Designing a minibinder against an archaeal prefoldin beta subunit

The target is the beta subunit of prefoldin, a molecular chaperone, from a Nitrososphaeria archaeon. The site is an exposed beta strand, with the turn that follows it and the helices alongside.

The target sequence is: MSEEIPAWLRERLARFEEMQRSLQAVQIQKRQIDLENSEIERALDELKKTSPEDAIYKFSGQILIKVNKDELVKELEEKLELNKTRISILAKQEEKLKQSLTELQSKISSALSGQPGALRES

We start from this 94-residue minibinder: SREEKEKRALELFKKVHEKGLSPEEIASLFPKYLKEKKGDFSLDGVIIVIPPEDPEKLLEAIIKNFFEKAEKAGISDEEALKLVEEFVKKVLSQ

Folding the sequences together gives this model.
């Protein structure tokens, strides 16, 4: 049974599975960054409502730090900008993986349908 | 309910405050205790804003954020309250 499957087809099936795992990892990472950005934007909205007399605290690791509003806003805005770049990179990786998976699925499907020239010998 | 457990946790923190620890000291000690008991759990990145005439609101904000982070970490409200109770017992016994 397994002896009749061409080696190049078995390799493509393995690559398909590897790319699926990679796609899932990229999608999870993108979702985590999106959630982080939502939290940052809510924090920025709340900071805009603060008065100069308000005390602002941030947890950094295991310590509570009293922070300056303008410095915190700047830090959060810089984080949002960095995250936009990270999301753009991940989106390009996701698109490439989706295209590669679609191409491999088509080649595997053609090989299984028995169409002329669908199987390529190595 | 969550609100009832948050209110109970606040009462417990107020007892520690009455013992002589400021709200800021309690806010610093509680995360260290959480690290000891739940090594993966963290309040890192949490931002708290309070008006200057109401330092008790720091305790309220910490408790609210703790229960929210605990929920996201899969810790039930009952377990979260128990962590507060154990922390307060440790502090009050010293």

Nothing here is measured in a laboratory; all structures and binding effects are computed. The binder's strand, Gly45 to Pro51, pairs with the target's through backbone hydrogen bonds to Ala55, Tyr57 and Phe59, while its second and third helices flank the pair. Each trial is made on the best design so far and compared with it.

We begin with P52K, in the loop after the binder's strand, where proline rests against target Glu53. The edit is predicted to strengthen binding, and we keep it. Lysine adds a backbone hydrogen bond with Glu53, probably using the amide hydrogen that proline lacks.

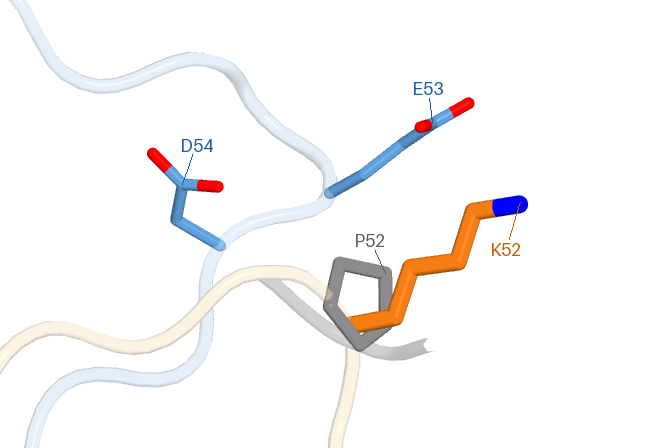
P52K beside target Glu53 and Asp54, with the old side chain in gray, the new one in orange and target residues in blue. Throughout, dashed lines are the polar contacts of just the one model drawn; the text follows the consensus of the predictions, so the two can differ.

Next comes I48V, at a strand residue whose backbone pairs with target Tyr57. This is a poorer predicted binder. The pairing survives, but binder Lys52 loses its new hydrogen bond and both flanking helices lose some packing. Perhaps the smaller side chain supports its surroundings less well.

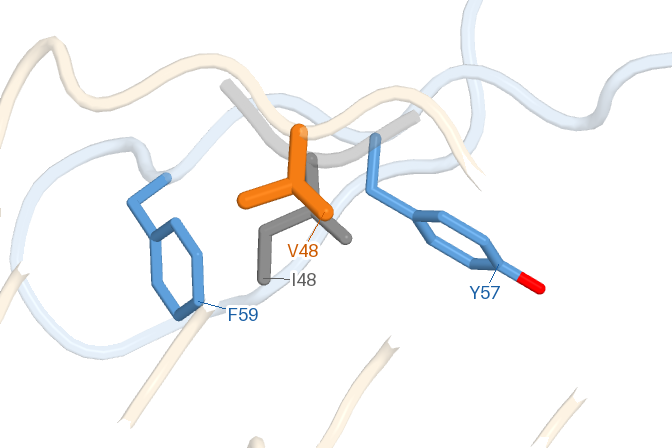
I48V with target Tyr57 and Phe59.

E53L replaces the binder's own Glu53, a loop residue that forms a salt bridge with target Lys66. It is predicted to weaken binding greatly. No reliable docked arrangement emerges, so we can only infer that losing the charge pair matters.

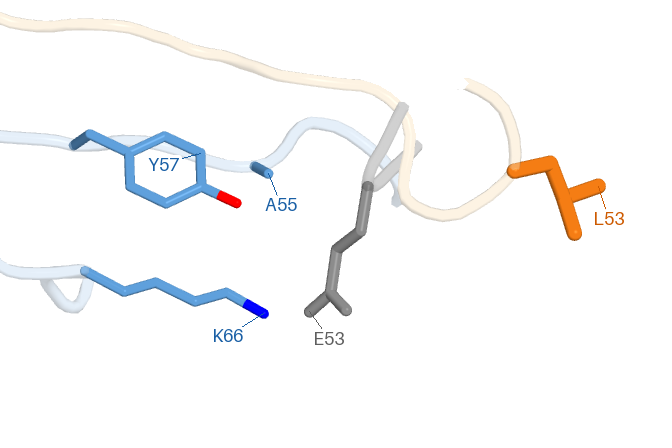
E53L, laid onto the earlier design's pose, with target Ala55, Tyr57 and Lys66.

K35R changes a lysine in the second helix that leans on target Gln62. The edit is computed to be unfavorable. The binder's placement becomes uncertain, and the old contact does not explain why so conservative a change should hurt.

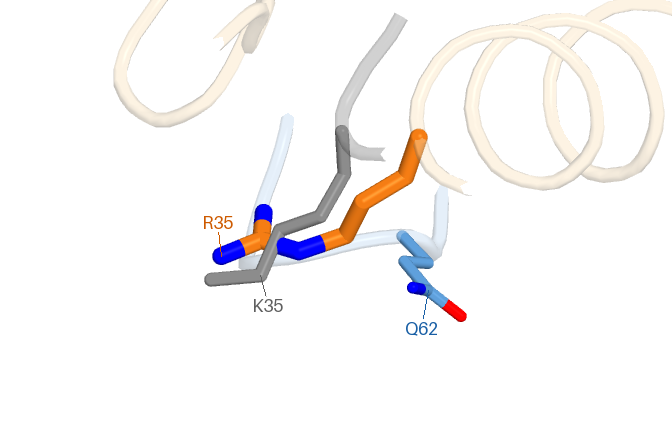
K35R near target Gln62.

With G45I we turn to the start of the binder's strand, where glycine exchanges a backbone hydrogen bond with target Phe59. The variant is predicted to bind far more weakly, and it cannot be placed with confidence. A branched side chain may crowd the target's helix or distort the entry into the strand.

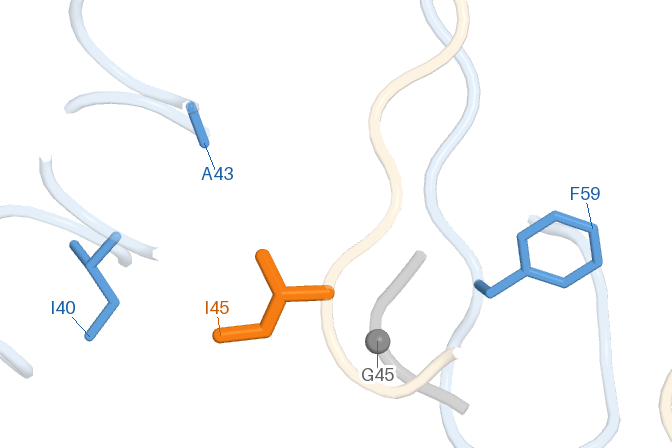
G45I with target Ile40, Ala43 and Phe59.

I48Y returns to the isoleucine paired with target Tyr57. It is predicted to be harmful and yields no dependable model of the complex. With both valine and tyrosine faring worse, this spot seems to suit isoleucine's size and shape.

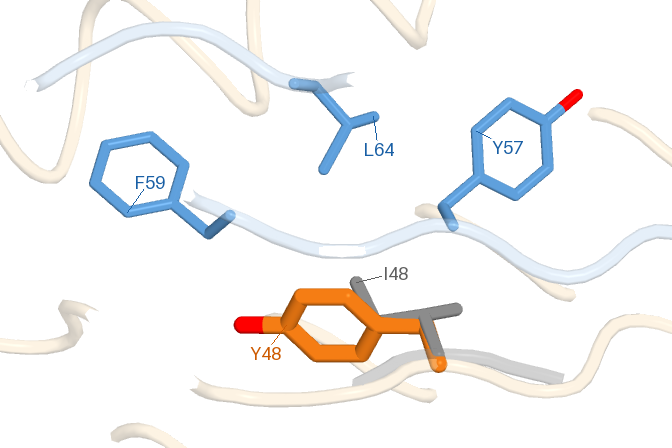
I48Y among target Tyr57, Phe59 and Leu64.

K52I replaces the lysine that lies against target Glu53 and bonds to its backbone. Predicted binding is about the same, and lysine stays. Isoleucine retains the hydrogen bond, suggesting that the earlier gain owes more to the backbone than to a positive charge.

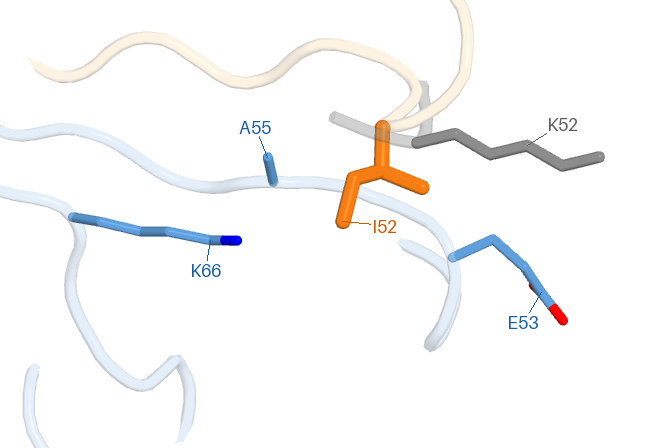
K52I with target Glu53, Ala55 and Lys66.

G45N/V49F alters two strand residues: the glycine paired with target Phe59, and a valine nestled against target Thr50, Asp54 and Ile56. The result is a much poorer predicted binder, with no trustworthy pose. Both edits add bulk, and either could obstruct the pairing.

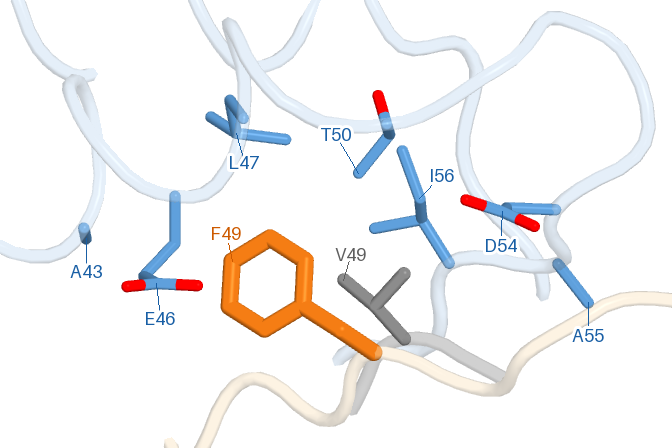
V49F with nearby target residues, including Leu47, Thr50, Asp54 and Ile56.

P31I/E68R edits both flanking helices. Binder Pro31 touches target Phe59 and Gln62, while binder Glu68 has no lasting contact. Together the edits are computed to be favorable, and both go forward. Ile31 keeps the proline's partners, and Arg68 forms a salt bridge with target Glu39, although it also lies against the like-charged Arg42. Binder Ile48 and Ile62 gain packing on target Phe59 and Leu64, respectively. Better hydrophobic fit, the charge pair, or both could be responsible.

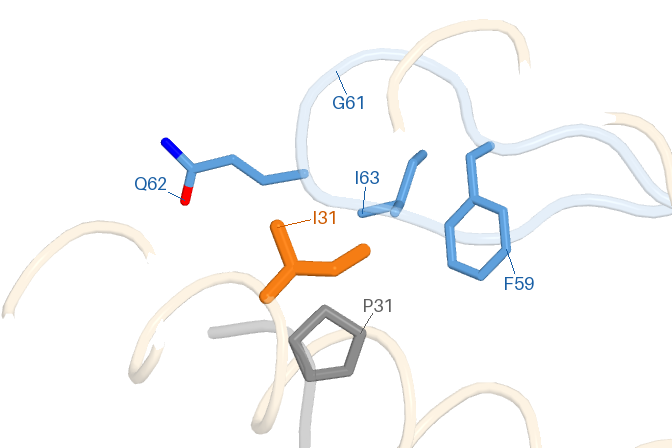
P31I with target Phe59, Gly61, Gln62 and Ile63.

L43K replaces a loop leucine that lies against target Phe59. It is predicted to be very harmful. Lysine only grazes the ring, and binder Ile62 loses contact with it too. A charged side chain probably disrupts the hydrophobic cluster around this phenylalanine.

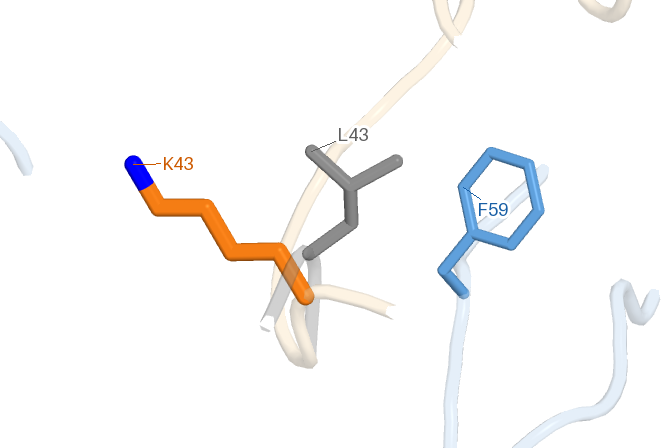
L43K beside target Phe59.

G45W/V46M changes neighbors whose backbones both bond to target Phe59, with the valine also touching its side chain. The pair is predicted to weaken binding sharply. Trp45 reaches target Glu36, Ile40, Leu76 and Lys79, but Met46 only brushes the target's strand, and both backbone bonds disappear. The new contacts apparently cannot make up for the lost pairing.

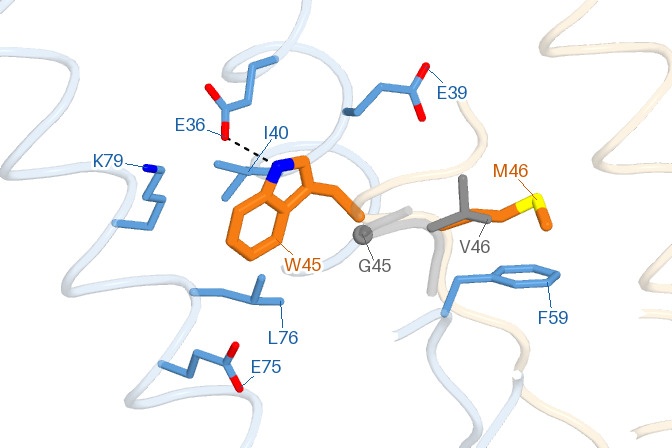
G45W/V46M with target residues including Glu36, Ile40, Phe59, Leu76 and Lys79.

In I31V/I62M, both original isoleucines touch target Phe59; the first also meets Gln62, and the second Leu64. The combination is predicted to be harmless but no improvement, so it is not kept. Val31 holds both contacts, Met62 holds only Leu64, and binder Ser28 gains a hydrogen bond to the backbone of target Gln62. These helix positions seem to allow some hydrophobic variation.

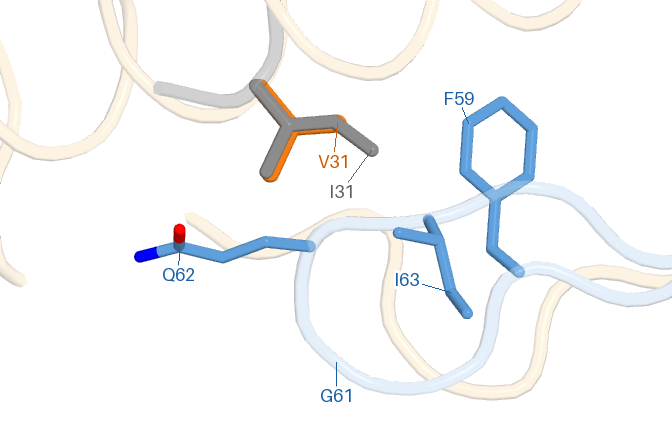
I31V with target Phe59, Gly61, Gln62 and Ile63.

V46Y changes the strand valine that both bonds to and rests on target Phe59. The variant is predicted to bind more weakly. Tyrosine preserves both interactions, but binder Ala27 loses touch with Phe59, so the larger residue may unsettle the packing around the ring.

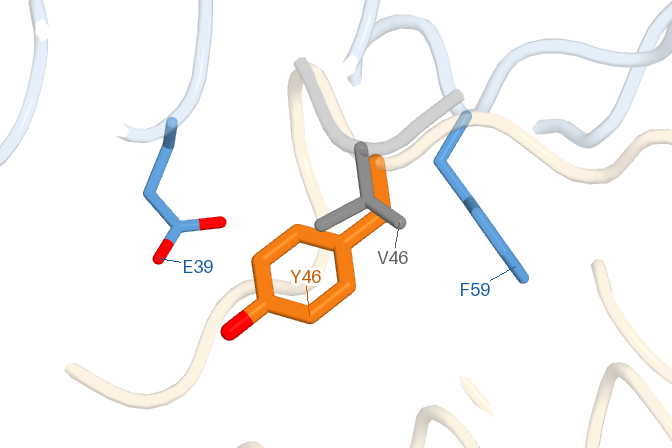
V46Y with target Glu39 and Phe59.

S28I/I50P replaces a helix serine touching target Ile63 and a strand isoleucine that bonds to the backbone of target Ala55 and touches Tyr57. This is computed to be highly unfavorable. Ile28 still meets Ile63 and Pro50 still meets Tyr57, but the bond to Ala55 is gone. Proline's missing amide hydrogen is the likely cause, though the edits are not tested separately.

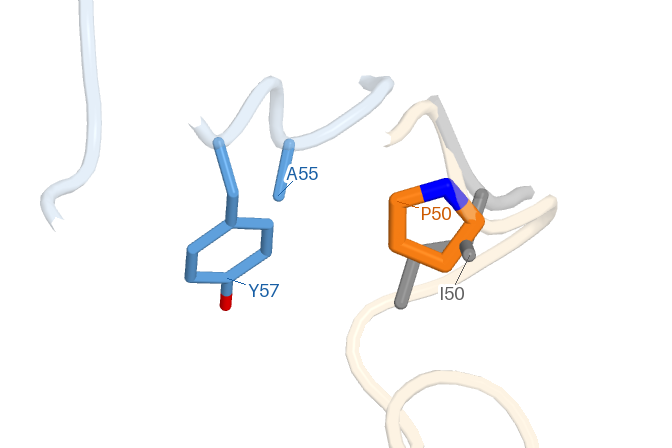
I50P with target Ala55 and Tyr57.

L43Q/R68A replaces the leucine on target Phe59 and the arginine paired with target Glu39. It gives a poorer predicted binder. Gln43 still reaches Phe59, but binder Ile62 no longer does, and Ala68 makes no lasting contact. The added polarity and the lost salt bridge could each contribute.

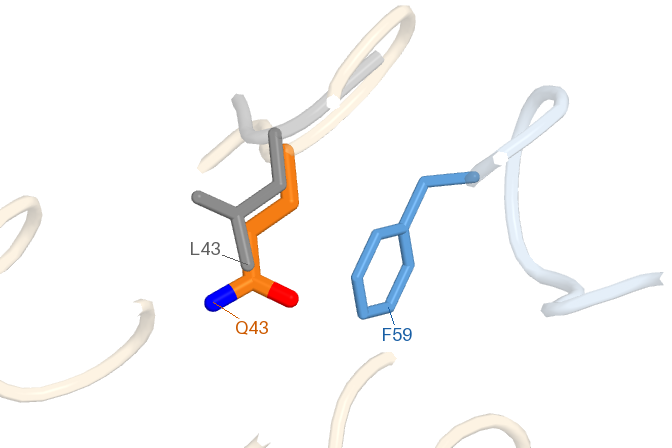
L43Q beside target Phe59.

P51V/K72R changes a strand proline that just skims target Asp54 and a third-helix lysine with no steady partner at this stage. The edits are predicted to weaken binding. Val51 remains peripheral, and Arg72 gains a salt bridge with target Glu39, so the contacts do not account for the decline.

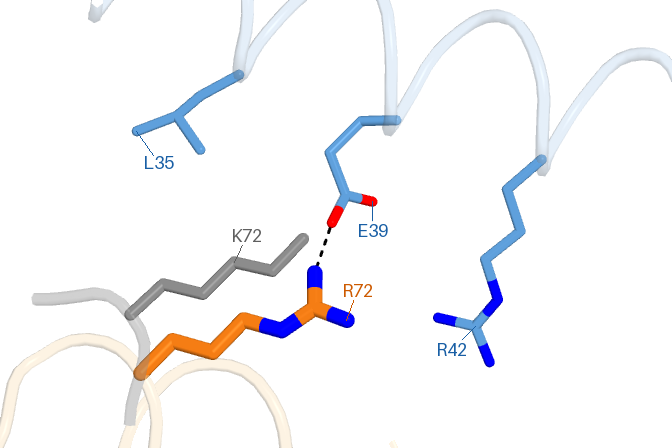
K72R with target Leu35, Glu39 and Arg42.

I47V shortens a strand side chain that meets target Ala43, Lys58 and Leu72. It is predicted to be helpful, and we carry it forward. Valine keeps Ala43 and Leu72 and gives up Lys58, while binder Glu53 gains packing against target Lys66. The smaller residue may let the strand sit more comfortably beside the target's helices.

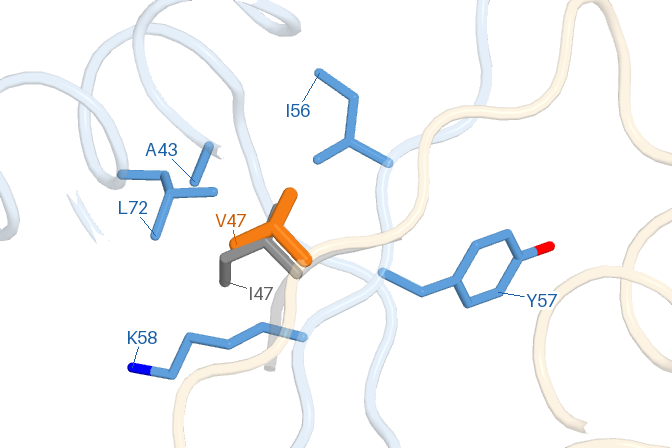
I47V with target Ala43, Ile56, Tyr57, Lys58 and Leu72.

K35D reverses the charge of the helix lysine, which by now scarcely reaches target Gln62. The edit is computed to be roughly neutral and is left behind. Aspartate forms a hydrogen bond with Gln62, but a polar contact at this edge probably adds little over contact with water.

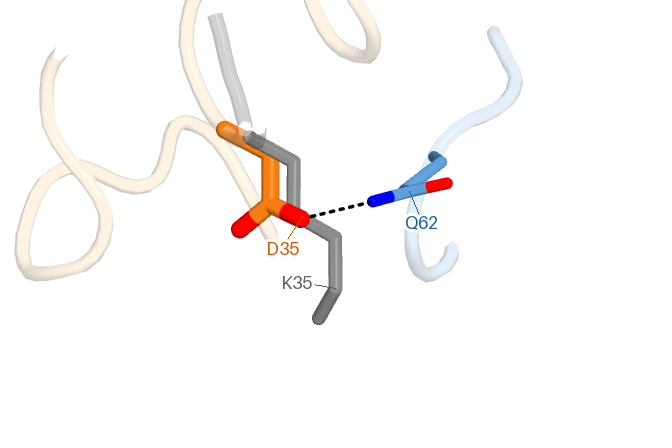
K35D near target Gln62.

I50A trims the isoleucine that bonds to the backbone of target Ala55 and lies on Tyr57. The variant is predicted to bind more tightly, and we keep it. Alanine gives up Tyr57 but, unlike proline, preserves the backbone bond. Binder Lys52 now bonds to the backbone of target Pro52 and packs against target Glu53 and Asp54, while binder Glu53 loses its salt bridge with target Lys66 and binder Ile62 leaves Phe59. Less bulk may let the loop settle closer. That salt bridge appears dispensable here, so it may not fully explain the earlier E53L result.

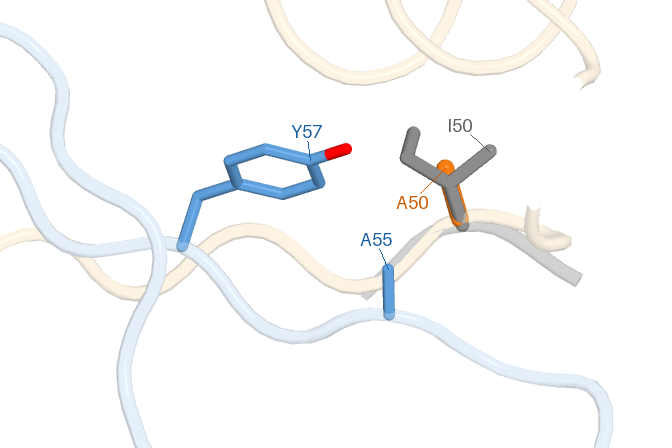
I50A with target Ala55 and Tyr57.

That is the best design overall. It carries P31I/I47V/I50A/P52K/E68R and is a far better predicted binder than the start, with a confidently modelled interface.

Its sequence is: SREEKEKRALELFKKVHEKGLSPEEIASLFIKYLKEKKGDFSLDGVVIVAPKEDPEKLLEAIIKNFFRKAEKAGISDEEALKLVEEFVKKVLSQ

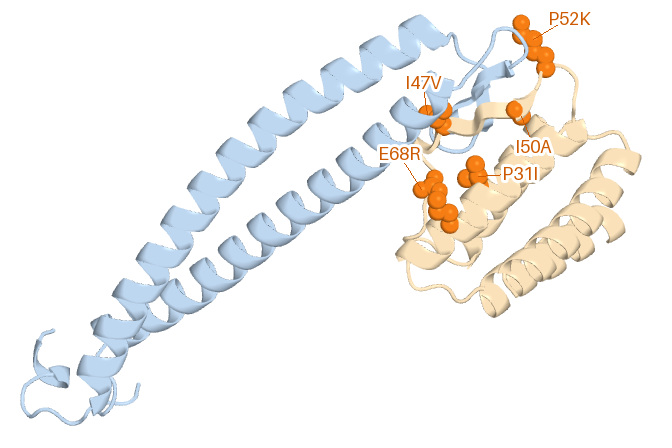
The final complex, with the target in pale blue, the binder in pale orange and side chains that differ from the start as orange spheres.

So what does this target want? The predictions favor unbroken strand pairing, with binder residues 45, 46, 48 and 50 bonding to the backbone of target Phe59, Tyr57 and Ala55, and residue 52 extending the pairing to target Glu53. Along the binder's strand they favor compact side chains: glycine at 45, valine at 46, 47 and 49, isoleucine at 48 and alanine at 50. They also favor hydrophobic cover for target Phe59 and Leu64, supplied by binder Leu43, Ile31 and Ile62 alongside the strand. Binder Glu53 is worth retaining, and Arg68 opposite target Glu39 is a plausible asset, though never tested alone.

The predictions argue against replacing binder Gly45, adding aromatic bulk to the strand, putting proline at 50 or 52, or making position 43 charged or polar. They give little reason to trade the strand pairing or the packing around Phe59 for extra contacts at the edges.